Client: My target is a bacterial transposase with this sequence: MIGPSGNVRVYLACGVTDMRRGIDGLSALVETVVKEAPGSGAIFGFRGKRADRIKLLWWDGQGFCLFYKILERGYFPWPTAKEGVAHLTQAQLSMLVEGIDWRRPAWTSAPARTG

The starting binder is this nanobody: EVQLVESGGGLVQPGGSLRLSCAASGRTLSRSIMAWYRQAPGKGRELVAGISSGGSTKYADSVKGRFTISRDNAKNTLYLQMNSLRPEDTAVYYCAASAVRVIGTNPFPEDVFDYWGQGTLVTVSS

Predicted complex (target, then binder):
């Protein structure tokens, strides 16, 4: 399971993050860019210059957890703003981690006339 | 301070076996992912095998079926059993561990590892 259970706030750091940062560096970005406590239990998302990979960071009550996924094909859709913070719902987070465009979800079955 | 110390390297003939150990100290790494990397002369460092905190493993294609990664959380130790060794396995082998719990479908990219050992040399030569 990604993140703690329940109604968890989800924040994405807009723009490009240096993904070589360790946990201390990413926690600092949570404080300086997102303006949140890294240990709040919220999920904080980062994407670098390579759009095929994502890091999600959160505190689970025992320690920091990192979700790190690299897609074999496709990319993780990201907010278009060059800086600042985007807030996601749990449904949007679920789409994001699968590489689905959470900003404009596609039909999962087309109406229709296909064979 | 967390320290990783590799041992078990040495000279071995092609077709032989070695077992590498990596003893961790300074903190328990039971929530961490751990991995073995290697670096041959003149080449970049590459993943050999990784193991999640829950025991899930991943291997480089070049070593599948020959190498086995394992961990003993009670001893805070990581192992690499290397069988059917080939000259191209000659490298310095490094132990690596994350500082935090890591999850995902590809949890072993090099940049998730915060702690690295000094390396142990494996030479496969007749």
């Amino acid at each position: 399971m990604i993140g703690p259970s329940g109604n968890v706030r989800v924040y994405l750091a807009c723009g490009v993050t240096d993904m070589r940062r360790g946990i201390d560096g990413l926690s600092a970005l949570v404080e300086t860019v997102v303006k949140e406590a890294p240990g709040s239990g919220a999920i904080f998302g980062f994407r670098g210059k390579r759009a095929d990979r994502i890091k999600l960071l959160w505190w689970d009550g025992q320690g920091f957890c990192l979700f790190y996924k690299i897609l074999e094909r496709g990319y993780f859709p990201w907010p278009t703003a060059k800086e600042g913070v985007a807030h996601l719902t749990q449904a949007q987070l679920s789409m994001l981690v699968e590489g689905i465009d959470w900003r404009r979800p596609a039909w999962t079955s087309a109406p229709a006339r296909t064979g | 301070e967390v320290q990783l110390v590799e041992s078990g390297g040495g000279l071995v003939q092609p077709g032989g076996s070695l077992r590498l150990s990596c003893a961790a100290s300074g903190r328990t790494l039971s929530r961490s992912i751990m991995a073995w990397y290697r670096q041959a002369p003149g080449k970049g460092r590459e993943l050999v095998a990784g193991i999640s905190s829950g025991g899930s493993t991943k291997y480089a294609d070049s070593v599948k079926g020959r190498f086995t990664i394992s961990r003993d959380n009670a001893k805070n130790t990581l192992y690499l059993q290397m069988n059917s060794l080939r000259p191209e396995d000659t490298a310095v082998y490094y132990c690596a561990a994350s500082a935090v719990r890591v999850i995902g479908t590809n949890p072993f990219p090099e940049d998730v590892f915060d702690y690295w050992g000094q390396g142990t040399l494996v030479t496969v030569s007749s």

Where do they meet?

Consultant: Mainly along the target strand from F64 to I70. The binder's CDR3 pairs with it, R101 and I103 making backbone hydrogen bonds to target L66 and Y68, while nearby side chains cover a largely hydrophobic surface. Binder R101 and R31, the latter in CDR1, form salt bridges with target D60. Numbering is sequential along each chain and follows no antibody scheme. Every structure and effect here is predicted, and none is measured.

Client: Does R101I+T105E in the binder sacrifice binding strength?

Consultant: Yes, predicted strength falls sharply, so the start remains the working design. The mutant has no reliable pose. Isoleucine cannot keep R101's salt bridge to target D60, which may matter, but T105, resting against target K69, changes too.

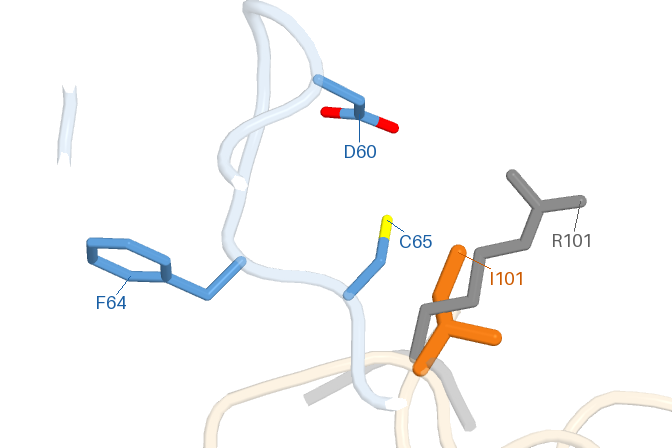
R101I near target D60, F64 and C65, with the old side chain gray, the new one orange and target residues blue. The close-ups each come from a single predicted structure, whose polar contacts are dashed; the text counts only contacts that most of the models share.

Client: Does N106M tend to improve or spoil binding?

Consultant: It is predicted to improve it, and joins the working design. In CDR3, N106 only grazes target Y68 and I70, and methionine finds no lasting contact. Elsewhere, binder T105 gains a backbone hydrogen bond with target Y68, while binder D111 stops packing against that tyrosine. The benefit may be indirect, through better strand pairing.

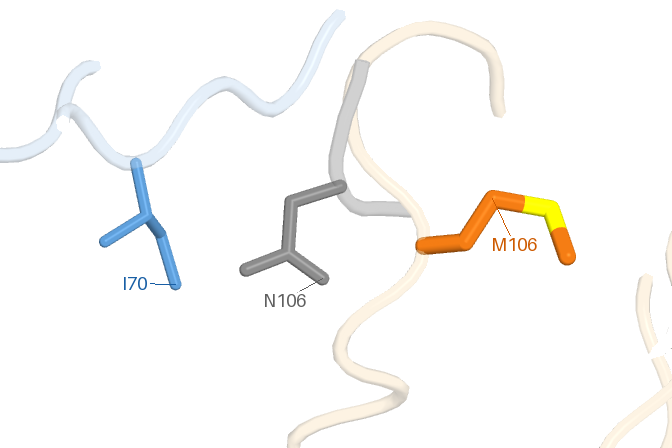
N106M beside target I70.

Client: Is R31Q+G104S predicted to strengthen or weaken binding?

Consultant: To weaken it, so neither change stays. Q31 loses the salt bridge to target D60. S104 hydrogen-bonds to the backbone of target Y68, which glycine only brushes. Among other shifts, binder V102 leaves target L66, and binder D111 trades a salt bridge with target K55 for one with R53. Losing D60 plausibly outweighs the gains, though the changes are not separated.

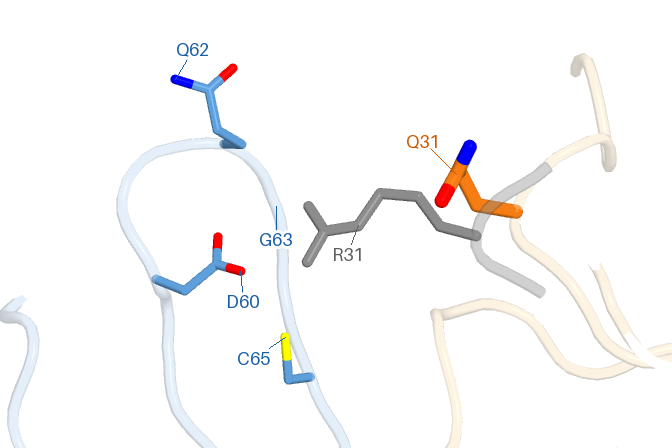
R31Q with target D60, Q62, G63 and C65.

Client: My colleague thinks V100A+P109Q binds more poorly than the working design. Is that true?

Consultant: No, it is predicted to bind more strongly, and both changes carry forward. A100 keeps valine's contacts with target I23 and F64 and adds C65. Q109 lies against target Y68 and I70, where proline in the working design meets only Y68. Binder A99, M106 and V112 also settle onto target I23, I70 and L66, respectively. A smaller residue at 100 may let CDR3 sit closer, but replacing the rigid proline could also help.

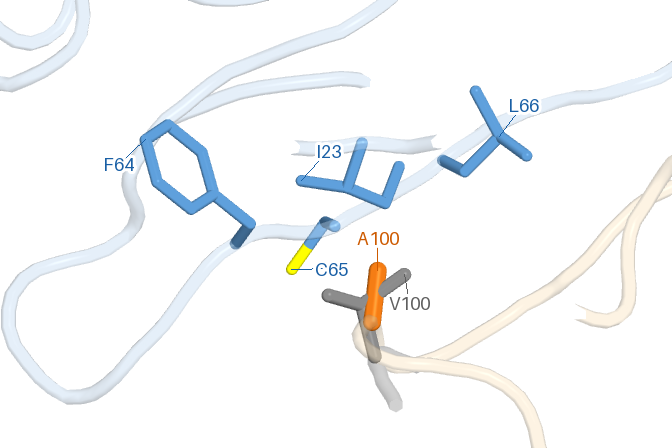
V100A among target I23, F64, C65 and L66.

Client: Does R101Q+D114K sacrifice binding strength?

Consultant: Yes, the predicted loss is large, and the working design stands. R101 pairs its backbone with target F64 and L66 and leans on C65. D114, late in CDR3, sits against target G22 and I23 and hydrogen-bonds to the I23 backbone. Lysine cannot accept a hydrogen bond as aspartate does, but without a dependable mutant pose that explanation is tentative.

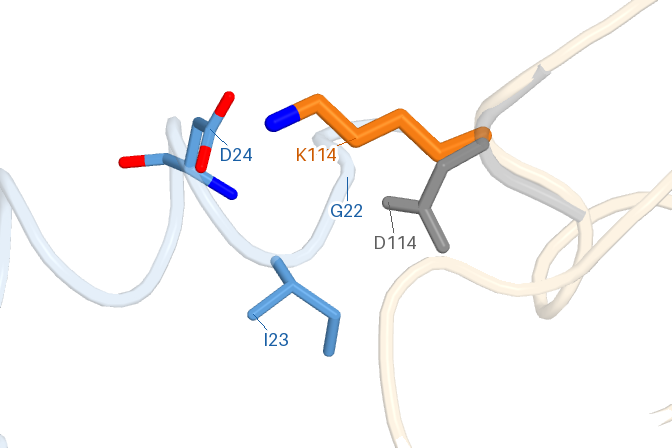
D114K laid onto the earlier design's pose, near target G22, I23 and D24.

Client: Would Q109M improve binding or spoil it?

Consultant: It seems to do neither in the predictions, so Q109 stays. Both side chains rest on target Y68 and I70. They are similar in length, which suggests that covering this patch matters more than having an amide.

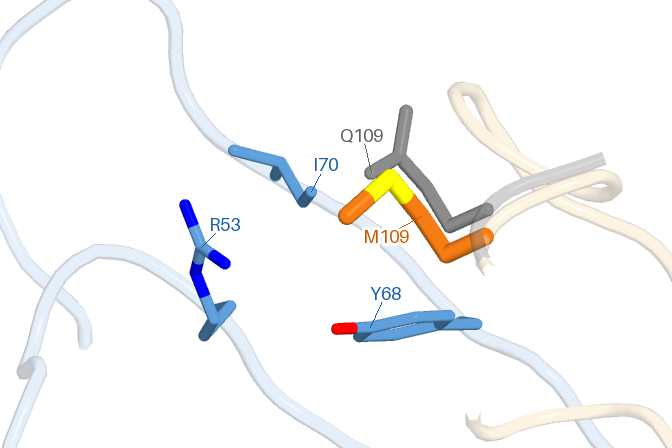
Q109M with target R53, Y68 and I70.

Client: Is R31G+D114R expected to strengthen or weaken binding?

Consultant: To weaken it greatly, and it is set aside. No convincing bound arrangement emerges. Glycine removes the charge that pairs with target D60, while arginine puts a long, positive side chain where D114 meets the backbone of target I23. Either could be costly.

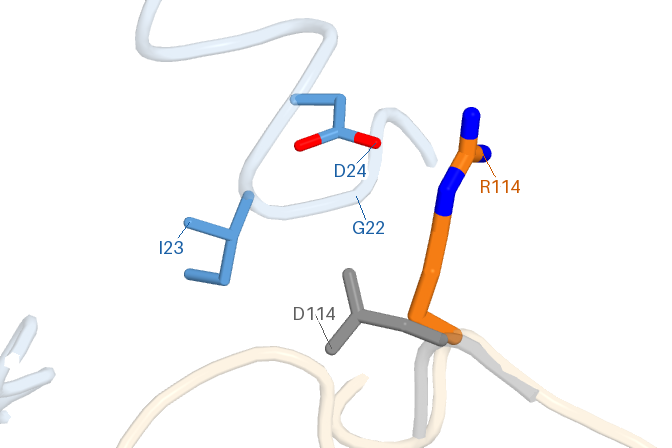
D114R laid onto the earlier design's pose, beside target G22, I23 and D24.

Client: Does I103P bind more poorly than the working design, as my colleague suspects?

Consultant: Yes, far more poorly by prediction, so I103 stays. It lies against target F67 and makes backbone hydrogen bonds with L66 and Y68. The mutant cannot be placed with confidence. Proline lacks a backbone NH and fits poorly within a strand, so it probably breaks the pairing.

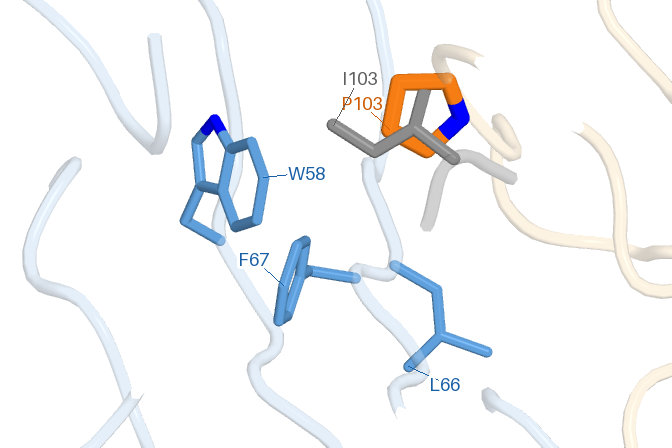
I103P laid onto the earlier design's pose, with target W58, L66 and F67.

Client: Does D111Y+D114V give up binding strength?

Consultant: Yes, a great deal of predicted strength, and both aspartates stay. Binder D111 hydrogen-bonds to target Y68 and, through its backbone, to K55, while D114 holds the backbone of target I23. The mutant's pose is uncertain. Removing two negative charges near target R20 and K55 may be unfavorable, as may tyrosine's bulk.

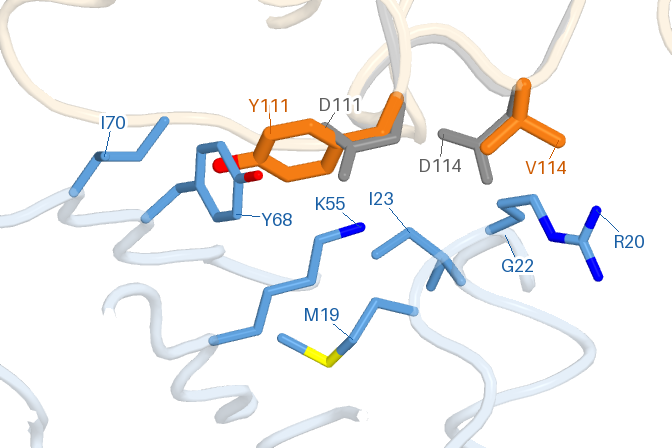
D111Y+D114V laid onto the earlier design's pose, near target M19, R20, I23, K55 and Y68.

Client: Is I103Y+G104P likely to improve or spoil binding?

Consultant: It is predicted to spoil it badly, leaving the working design unchanged. I103 sits in the paired strand, and G104 lightly touches target F67 and Y68. Tyrosine might crowd that surface and proline might distort the backbone, but there is no trustworthy mutant pose to show either.

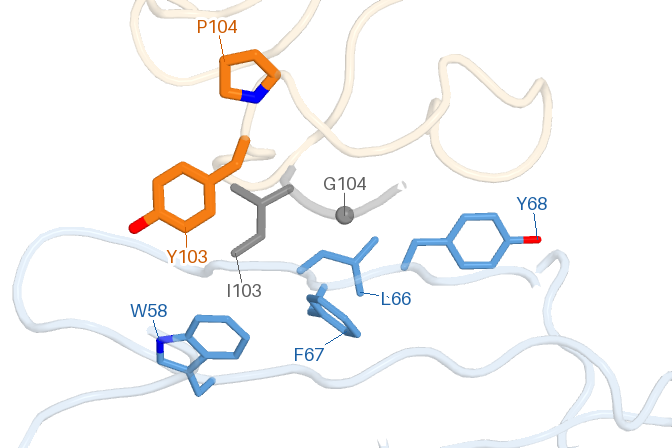
I103Y+G104P laid onto the earlier design's pose, with target W58, L66, F67 and Y68.

Client: Is I103P+G104L predicted to strengthen or weaken binding?

Consultant: To weaken it severely, and it is dropped. Again no reliable pose replaces the pairing with target L66 and Y68. I103P alone is similarly damaging, so this says little about leucine at 104 except that it offers no rescue.

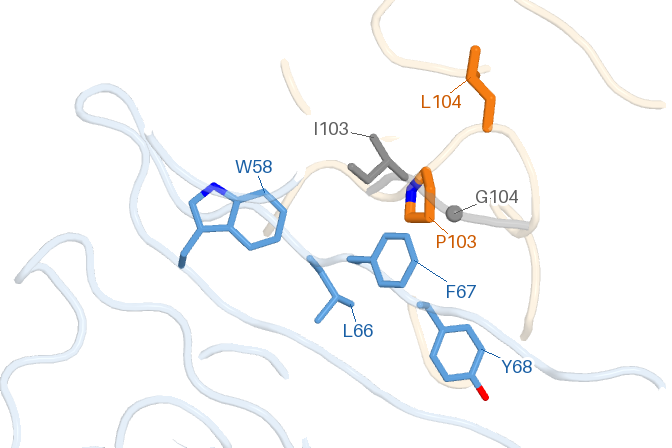
I103P+G104L laid onto the earlier design's pose, with target W58, L66, F67 and Y68.

Client: My colleague expects V102M+D111Q to bind more poorly than the working design. Do you agree?

Consultant: Yes, computed binding is much poorer, so neither is kept. V102 rests on target L66, and D111 bonds with target K55 and Y68. Methionine favors strands less than valine does, and glutamine removes a charge near the lysine. With the mutant's placement unresolved, the contacts cannot say which matters.

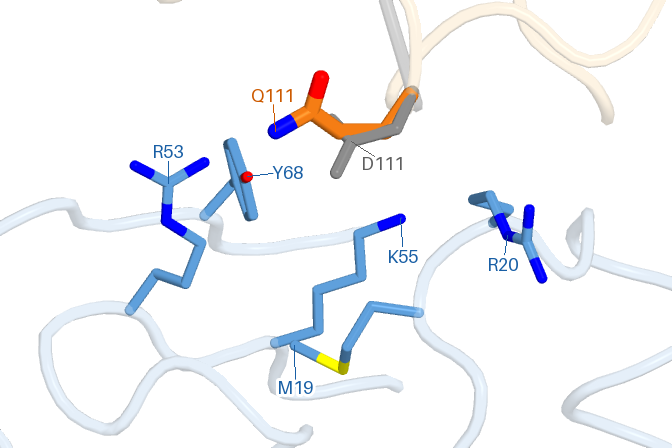
D111Q laid onto the earlier design's pose, near target M19, R20, R53, K55 and Y68.

Client: Does P107I+D111E sacrifice binding strength?

Consultant: No, predicted strength improves greatly, and both changes enter the working design. E111 retains the hydrogen bonds to target K55 and Y68 and now packs against M19, K55 and Y68. Its extra methylene plausibly adds reach while preserving the charge. P107 has no stable contact and I107 only skims target Y68, though removing proline could relax the loop, so the credit belongs to the pair. The gain comes despite binder V112 losing contact with target L66.

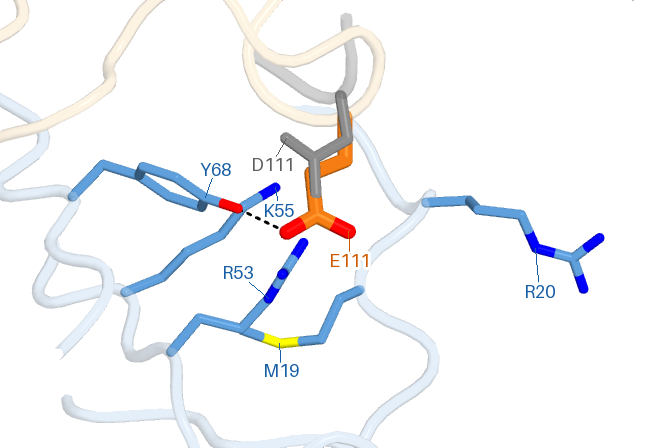
D111E among target M19, R20, R53, K55 and Y68.

Client: Does A100F+M106F tend to improve or spoil binding?

Consultant: It spoils predicted binding by a wide margin and is not adopted. F100 touches target I23 and F64 but loses alanine's contact with C65, and binder A99 comes off I23. F106 keeps methionine's contact with target I70 and adds E72, while binder E111 gains a salt bridge with target R53. Those additions do not compensate, perhaps because a ring at 100 props the loop away.

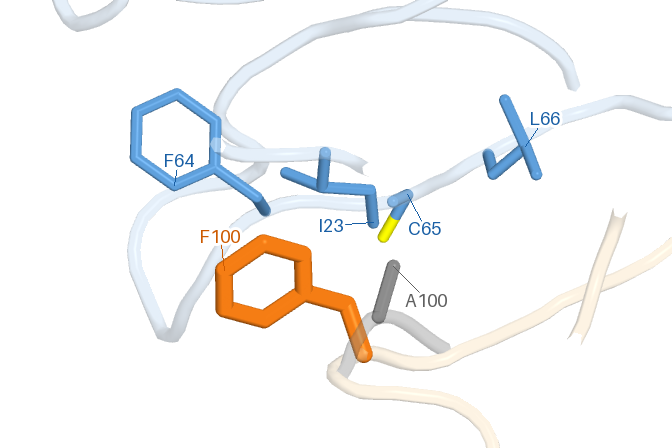
A100F among target I23, F64, C65 and L66.

Client: Is R31Q+M106I predicted to strengthen or weaken binding?

Consultant: To weaken it greatly, so the working design holds. I106 lies against target I70 just as methionine does, whereas Q31 gives up the salt bridge to target D60 and finds no steady partner. That loss is the likelier cause, although branching at 106 could contribute.

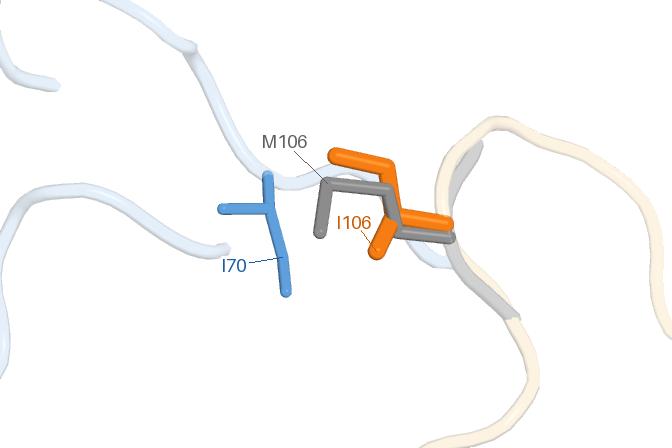
M106I beside target I70.

Client: Which design comes out best overall?

Consultant: The one carrying V100A+N106M+P107I+Q109 in place of P109, together with D111E. It has a confident modelled interface and is predicted to bind far better than the start. Its sequence is: EVQLVESGGGLVQPGGSLRLSCAASGRTLSRSIMAWYRQAPGKGRELVAGISSGGSTKYADSVKGRFTISRDNAKNTLYLQMNSLRPEDTAVYYCAASAARVIGTMIFQEEVFDYWGQGTLVTVSS

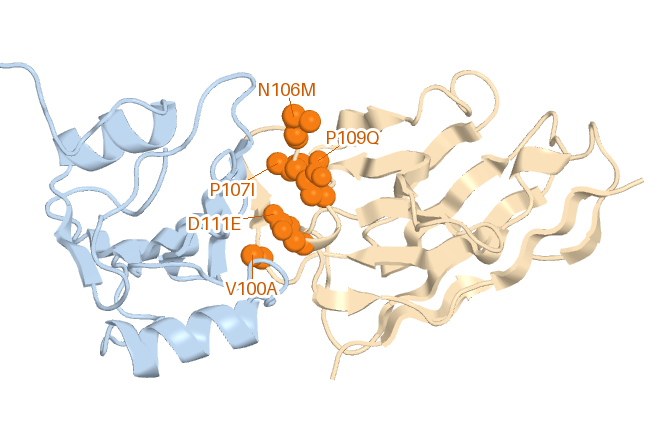
The whole final complex, with the target pale blue, the binder pale orange and side chains that differ from the start as orange spheres.

Client: What does this target want from a binder?

Consultant: The predictions favor a CDR3 that extends the target's sheet, with the backbones of binder R101, I103 and T105 pairing with target F64, L66 and Y68. Hydrophobic V102 and I103 cover target L66, F67 and W58. The best design has a small side chain at 100, methionine at 106 against target I70, and isoleucine at 107. At 109, glutamine and methionine serve about equally.

Around that core, they favor arginine at binder 31 for target D60, glutamate at 111 for target M19, K55 and Y68, and aspartate at 114 for the backbone of target I23.

The clearest thing to avoid is proline at 103. The predictions also disfavor mutants that replace R31 or R101, remove the negative charge at 111 or 114, alter G104, or put aromatic rings at 100 and 106, though each of those lessons rests on paired changes.